# Designing a minibinder for gliding motility lipoprotein GldH

Target, GldH from Bacteroidota: MRPFLWVFLLGLSFSSCDSNRVYEDTIDFHKAYWLSDSVKSFDVNIPKANTEYNILFNIRNGVEYPHRNVYVYYTISDSTNNVLDEELRDFQLFHAKSGYPFGNGSGNIREHNFDLLIGYEFPYEGKFKISFEQYMRYDSLPQVFSIGIRVEKPE

Starting minibinder: QESPIFKVLRTFLSEEEAAEIDAVLGQEPYQANRPKLKEFYRKLQKAENKEEMLAAFEQFVKEVQ

Predicted structure:
Amino acid sequence: MRPFLWVFLLGLSFSSCDSNRVYEDTIDFHKAYWLSDSVKSFDVNIPKANTEYNILFNIRNGVEYPHRNVYVYYTISDSTNNVLDEELRDFQLFHAKSGYPFGNGSGNIREHNFDLLIGYEFPYEGKFKISFEQYMRYDSLPQVFSIGIRVEKPE
Amino acid sequence: QESPIFKVLRTFLSEEEAAEIDAVLGQEPYQANRPKLKEFYRKLQKAENKEEMLAAFEQFVKEVQ
Repeated sequence: MRPFLWVFLLGLSFSSCDSNRVYEDTIDFHKAYWLSDSVKSFDVNIPKANTEYNILFNIRNGVEYPHRNVYVYYTISDSTNNVLDEELRDFQLFHAKSGYPFGNGSGNIREHNFDLLIGYEFPYEGKFKISFEQYMRYDSLPQVFSIGIRVEKPE
Repeated sequence: QESPIFKVLRTFLSEEEAAEIDAVLGQEPYQANRPKLKEFYRKLQKAENKEEMLAAFEQFVKEVQ
């Protein structure tokens, strides 16, 4: 009887793969608020130029977040700080009329993965900086626990 | 469907007024001047009435010309 051998083989069989992920990271707000002058940046290494990527924006908010949406200004810069793309986005965190929370989770925190840019092409391989600023009319945006980014290859 | 900036403008402006401003923002040289456009977006978000939105827009146009 070789129960150890069976456990070893089963362990190898349970390996999972996220083969489309190029980059994924988050930044925590330890006091759960995002200040309007607090720019959050991610250094992303792009392995292949002139092919399509999907870029997603991640946010984790509390159910007591006082608004229905979040306005986010993103910037994509190259390694010499030239801006390649930038724009204002409007992400819905709650149903507009009812106030029901969107996103994933069953407790007092909801996680969202929003399409930022679908089918985006980088001009070369290497390092890029992707930055986010909150553009709500309030200097302090409460009930924001983290923001993040995911870069993936299309399926 | 609606651009985020059109939605912000509609807070205090009519559909026609918002559409006219949005159309101007899509034209060169206004679209090309990203630093001034970004400043304008921040002023729109903080505006508390129609007059402040229009003043912000007039200032933006003046600075880009």

Every structure here is generated by a model, and every effect on binding is predicted from those structures rather than measured.

## Helix 1, helix 4 and the adjoining loop

Is R42N likely to strengthen binding?

No, it probably weakens it. Arg42, on the binder's helix 4, lies against the target's Tyr135. Asparagine is shorter and uncharged and may not reach that ring, but the candidate has no reliable modelled pose in which to check this. The parent sequence, meaning the best design so far, remains the starting one.

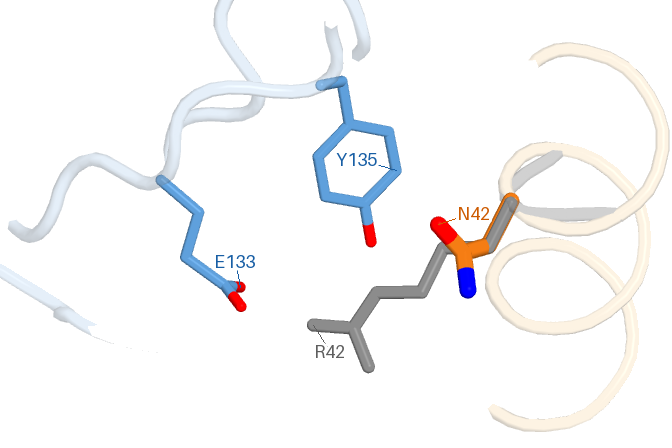
R42N laid onto the parent's pose near target Glu133 and Tyr135, with the old side chain gray, the new one orange and target residues blue. Each close-up shows one of several predicted models, with close polar atoms joined by dashes; only those that persist from model to model count as bonds in the text.

Is the T11E candidate predicted to bind less well than the parent sequence?

No, it is predicted to bind far better. Neither threonine nor glutamate at this helix 1 position keeps a steady contact with the target, so the contacts do not explain the gain. Attraction to the target's nearby Arg137 is only a possibility. T11E joins the parent sequence.

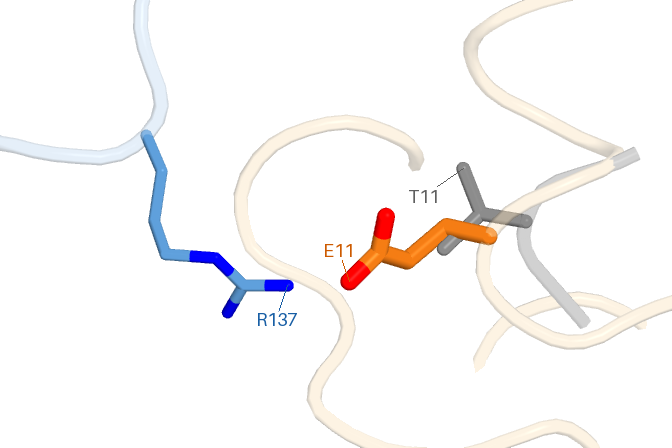
T11E, shown with the target's Arg137.

True or false: V8L strengthens predicted binding.

False; predicted binding gets weaker. Val8 of helix 1 rests on the target's Tyr71, and so does leucine. The candidate even adds a salt bridge from binder Glu11 to target Arg137 and a contact from binder Gln45 to target Met136. The contacts leave the loss unexplained, although the longer leucine may fit the ring less comfortably. Val8 stays.

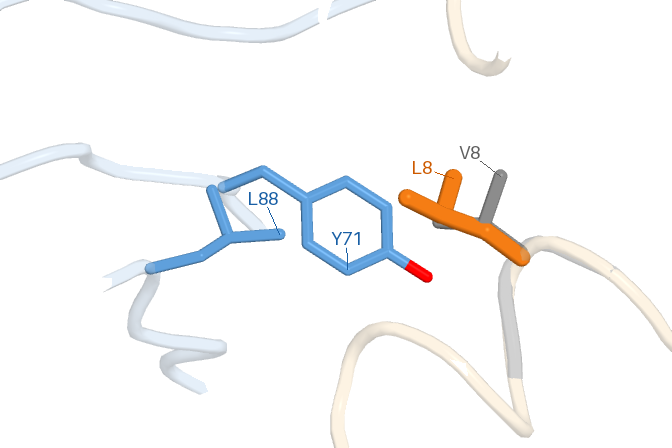
V8L beside the target's Tyr71 and Leu88.

Is A47K likely to strengthen binding?

Yes, and the predicted gain is large. Binder residue 47, in the loop after helix 4, hydrogen-bonds through its backbone to the target's Arg137, whether it is alanine or lysine. No new contact accounts for the improvement; perhaps lysine suits the loop's shape or its electrostatic surroundings. A47K is carried forward alongside T11E.

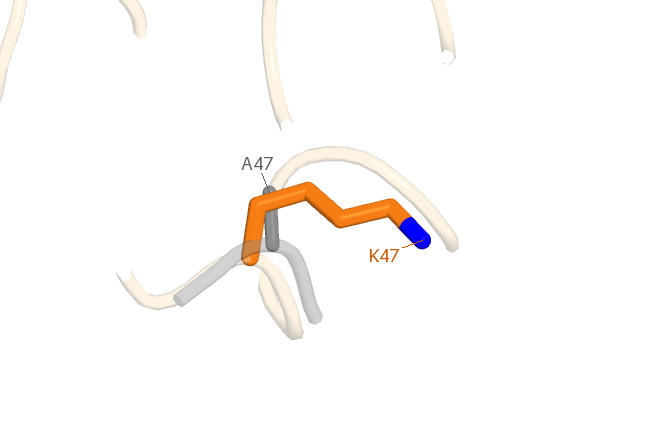
A47K, with no target residue close enough to be drawn.

## The end of helix 4

Is the Q45D candidate expected to bind less well than the parent sequence?

Yes, it is expected to bind far less well. The binder's Gln45 lies against target Tyr71, Tyr135 and Met136, hydrogen-bonds to the backbone of Tyr135, and uses its own backbone to bond with target Arg137. The aspartate candidate cannot be placed with confidence. A plausible reason is that a short, charged side chain is costly to strip of water among aromatic and nonpolar groups. The edit is dropped.

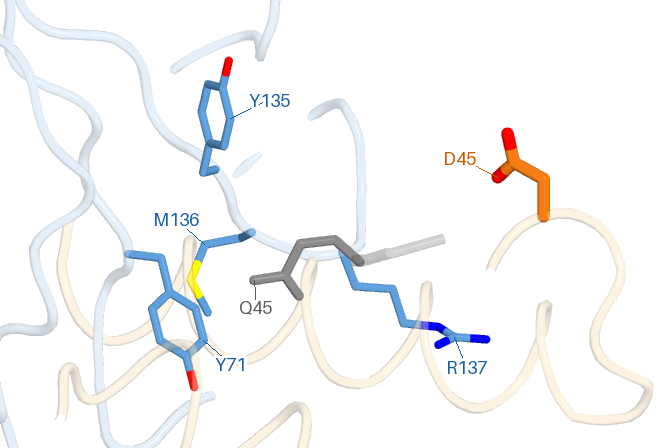
Q45D laid onto the parent's pose, with target Tyr71, Tyr135, Met136 and Arg137.

True or false: Q45M strengthens binding in the model.

True, modelled binding improves. Methionine gives up the hydrogen bonds of binder Gln45 and its contact with target Met136, but keeps the target's Tyr71 and Tyr135 and also reaches Leu88. Elsewhere, binder Ile5 settles against Leu88, while binder Lys7 loses a hydrogen bond to target Gln92. A flexible, nonpolar chain seems to suit this patch better than an amide does. Q45M enters the parent sequence.

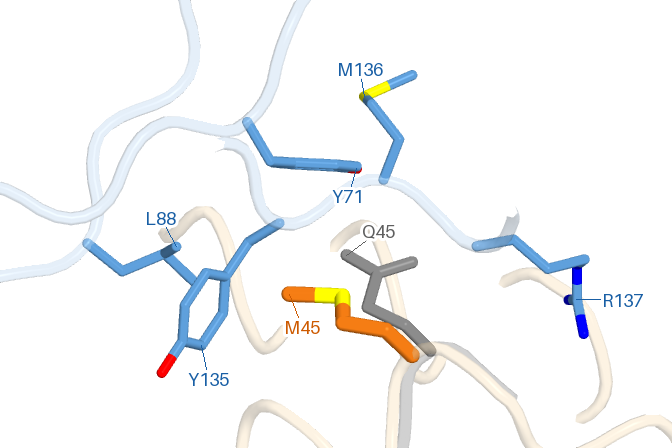
Q45M among the target's Tyr71, Leu88, Tyr135, Met136 and Arg137.

Is K46S likely to tighten binding?

No, it probably weakens it. The binder's Lys46 forms a salt bridge with target Asp139 and a hydrogen bond to the backbone of target Arg137. Serine loses both and only grazes Arg137, which suggests that this position needs lysine's reach and positive charge. Lys46 is retained.

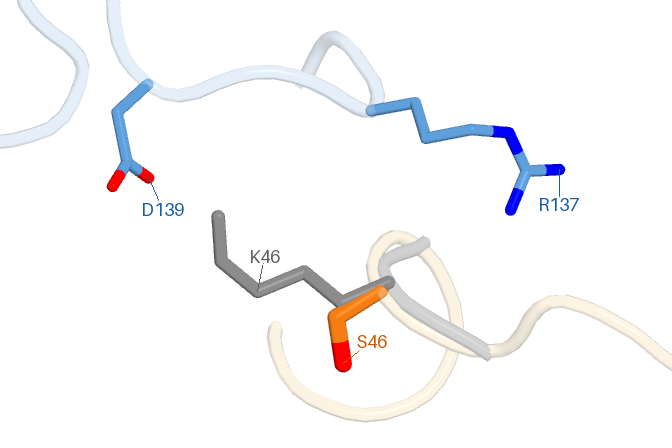
K46S with the target's Arg137 and Asp139.

## The start of helix 1

Is the P4F candidate predicted to bind less well than the parent sequence?

Yes, the predicted loss is large. The binder's Pro4 sits against target Tyr71, Leu88, Arg89 and Asp90. Phenylalanine touches the same residues, but contacts change on helix 4: binder Arg34 switches its salt bridge from target Glu87 to Glu86, binder Lys38 comes off target Tyr135, and binder Tyr41 comes off Leu88. The bulky ring may shift how the whole binder sits, and the edit is not kept.

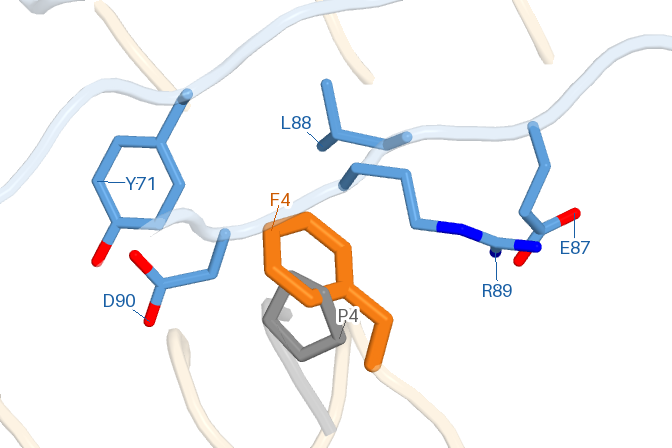
P4F with the target's Tyr71, Glu87, Leu88, Arg89 and Asp90.

True or false: P4R strengthens computed binding.

False; computed binding gets much weaker. Arginine at binder position 4 still meets target Arg89 and Asp90 but leaves Tyr71 and Leu88, and it brings a positive charge close to that of Arg89. Binder Ile5 also loses Leu88, and binder Met45 loses target Tyr135. Repulsion may contribute, yet uncharged phenylalanine fares badly too, so proline's compact, rigid shape is probably what both replacements lack. Pro4 stays.

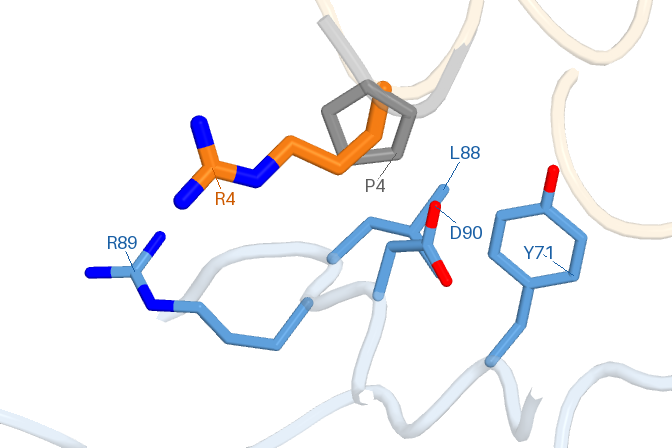
P4R with the target's Tyr71, Leu88, Arg89 and Asp90.

## The target's tyrosines and their charged neighbours

Is K38A likely to strengthen binding?

No, it probably weakens it greatly. On helix 4, Lys38 lays its hydrocarbon stem against target Tyr73 and Tyr135 and pairs its charged tip with target Glu133. Alanine merely brushes Tyr135.

Other binder residues lose contacts too: Arg34 its hydrogen bond to Tyr73, Tyr41 its packing against target Leu88, and Arg42 its bond to the backbone of target Ser36. New contacts from binder Phe12 to target Arg137 and from Arg42 to Tyr135 apparently cannot compensate. The parent sequence keeps Lys38.

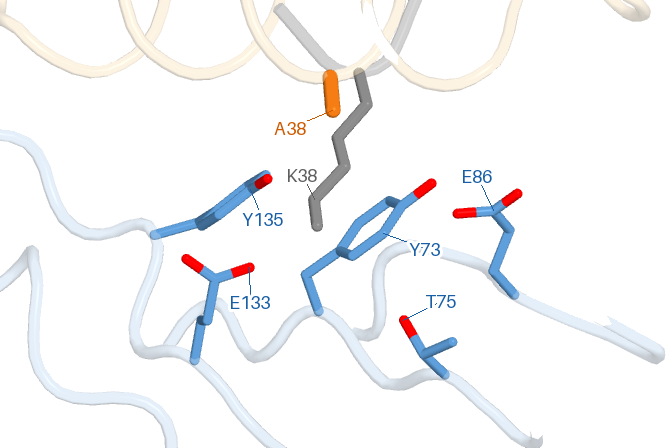
K38A with the target's Tyr73, Thr75, Glu86, Glu133 and Tyr135.

Is the E48A candidate expected to bind less well than the parent sequence?

No, it is expected to bind about as well. Glu48, in the binder's loop, makes only glancing contact with target Arg137, and the same is true of alanine. The glutamate seems to contribute little here, despite having an opposite charge nearby. With nothing gained, the parent sequence is unchanged.

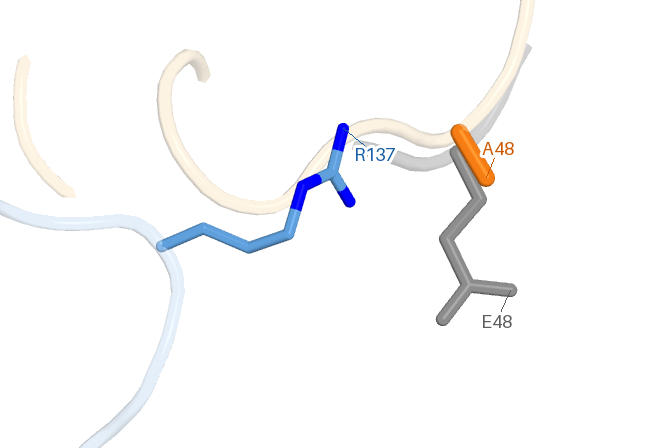
E48A near the target's Arg137.

True or false: R34H strengthens predicted binding.

False; predicted binding falls sharply. Arg34 of helix 4 hydrogen-bonds to the target's Tyr73, lies along Glu86 and forms a salt bridge with Glu87. Histidine holds no lasting contact, and binder Met45 also loses target Tyr71. Being shorter and mostly neutral, histidine is probably a poor partner for this acidic stretch of strand. Arg34 remains.

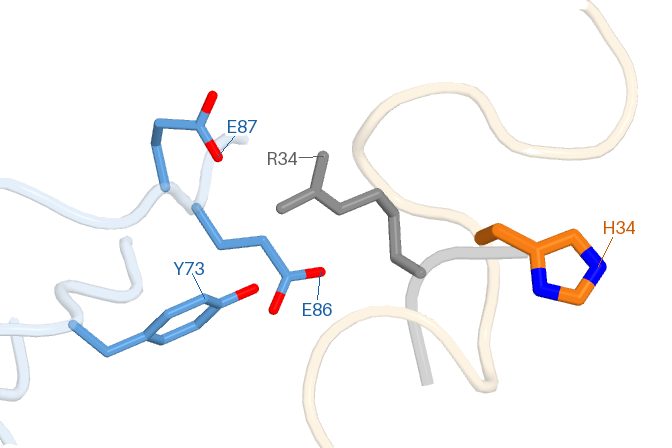
R34H with the target's Tyr73, Glu86 and Glu87.

Is I5F likely to improve binding?

No, it probably makes it much weaker. Ile5 of helix 1 fits against target Leu88, which phenylalanine hardly touches. Binder Tyr41 also loses its packing with target Tyr73, Leu88 and Tyr135, although binder Arg34 gains a salt bridge to target Glu86. Both side chains are hydrophobic, so shape is the likely problem: the ring may displace Tyr41. The edit is set aside.

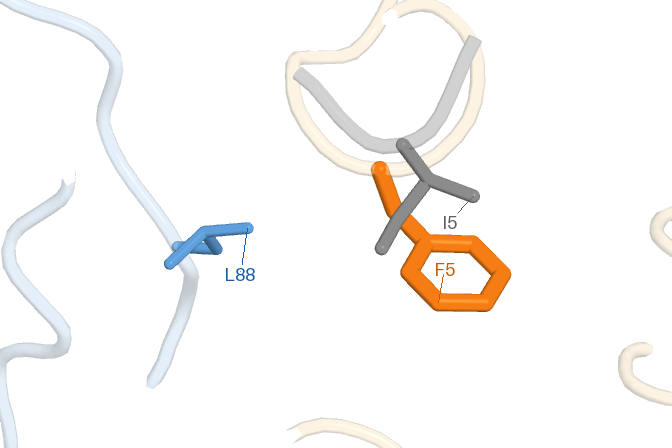
I5F beside the target's Leu88.

Does the model have the Y41H candidate binding less well than the parent sequence?

Yes, its modelled binding is weaker. Tyr41 of helix 4 spans the target's Tyr73, Leu88 and Tyr135, whereas histidine only skims the two tyrosines. Its smaller, more polar ring presumably covers this largely nonpolar surface less well. Tyr41 is kept.

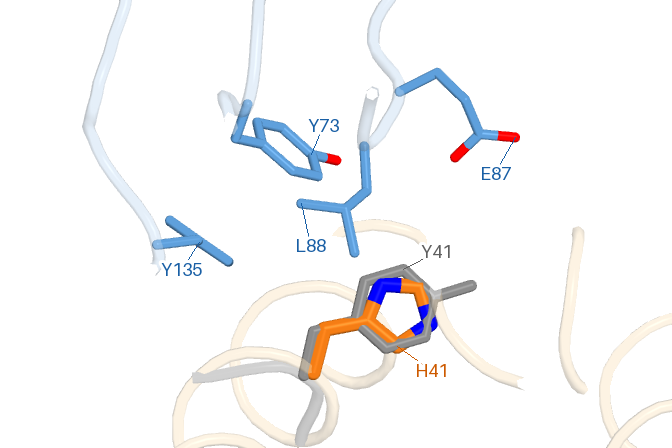
Y41H with the target's Tyr73, Glu87, Leu88 and Tyr135.

True or false: M45W is expected to strengthen binding.

False; binding is expected to be far weaker. The binder's Met45 nestles against target Tyr71, Leu88 and Tyr135, while the tryptophan candidate yields no trustworthy pose. Its large, rigid rings may not fit. Taken with the results for glutamine and aspartate, this suggests a site that prefers an uncharged, flexible side chain of moderate size, ideally a nonpolar one. Met45 stays.

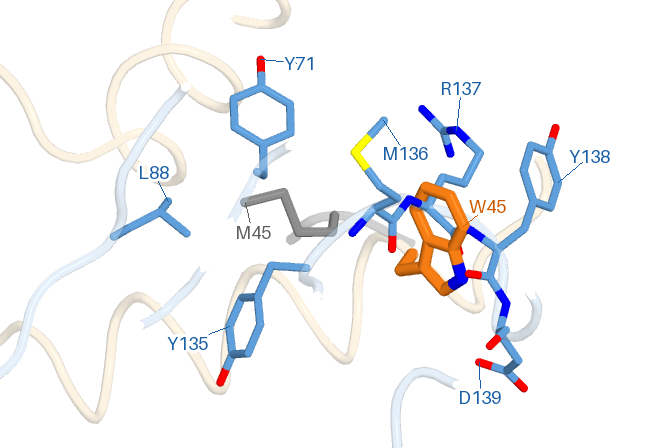
M45W laid onto the parent's pose, with target residues including Tyr71, Leu88, Tyr135 and Met136.

Is E11T likely to strengthen binding?

No, it is probably neutral. In the current parent sequence, binder Glu11 forms a salt bridge with target Arg137. Restoring threonine removes it, but binder Glu48 pairs with Arg137 instead and may make up the difference. Since T11E gives a large predicted gain in the starting design, the value of an edit appears to depend on the sequence around it. Glu11 is retained.

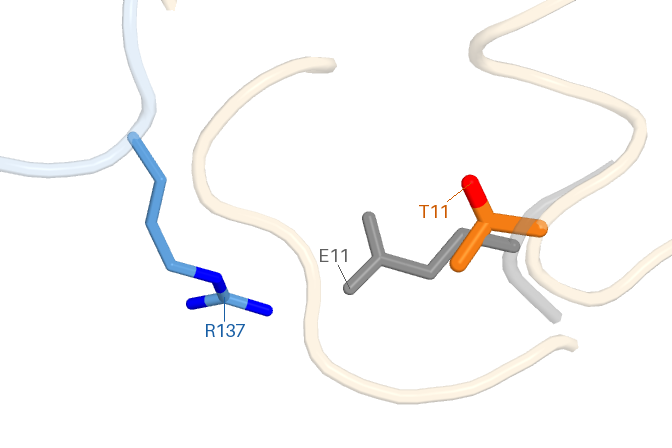
E11T, shown with the target's Arg137.

Is the V8S candidate predicted to bind less well than the parent sequence?

Yes, it is predicted to bind much less well. The binder's Val8 presses against target Tyr71, which the small, polar serine scarcely reaches. Lost nonpolar packing is the likely cause. Leucine also falls short of valine, in an earlier parent sequence, so size seems to matter along with hydrophobicity. The edit is not adopted.

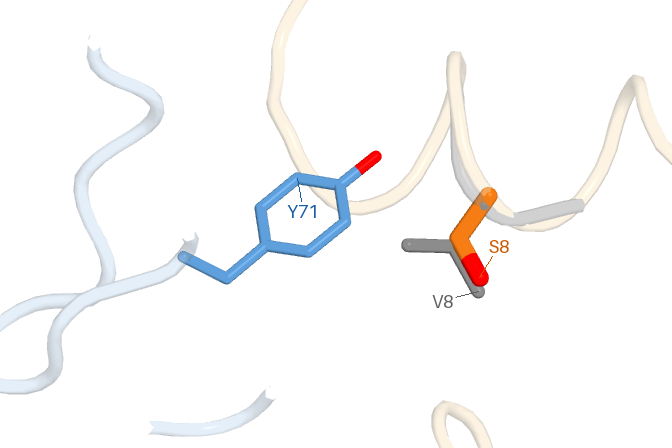
V8S beside the target's Tyr71.

## The interface as a whole

The best design carries T11E+Q45M+A47K. It is predicted to bind far better than the starting minibinder, and its interface is modelled with confidence.

Final sequence: QESPIFKVLREFLSEEEAAEIDAVLGQEPYQANRPKLKEFYRKLMKKENKEEMLAAFEQFVKEVQ

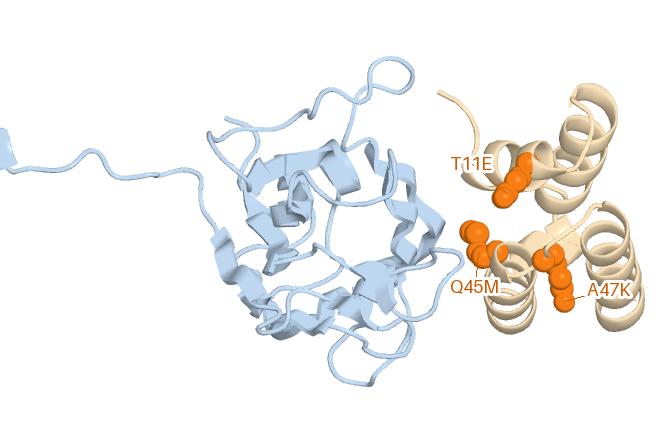
The final complex, with the target pale blue, the binder pale orange and the side chains changed by T11E+Q45M+A47K as orange spheres.

The predictions favor a binder that covers the target's Tyr71, Tyr73, Leu88 and Tyr135 with closely fitting, mostly nonpolar side chains. On helix 1, that means a compact proline at position 4 and the branched Ile5 and Val8. On helix 4, it means a tyrosine ring at 41 and a flexible methionine at 45.

Around this patch, they favor long, positive side chains that reach the target's acids: binder Arg34 to Glu87, Lys38 and Arg42 to Glu133, and Lys46 to Asp139. Binder Lys7 pairs with target Asp90, though no edit tests it. Near target Arg137, lysine is favored over alanine at binder position 47 for reasons the contacts do not reveal, while binder Glu11 and Glu48 each appear replaceable when the other is present.

The changes to avoid, by these predictions, are adding bulk at binder positions 4, 5, 8 or 45, putting smaller polar or charged groups at 8, 41 or 45, and trading the long basic side chains at 34, 38, 42 or 46 for shorter, neutral ones.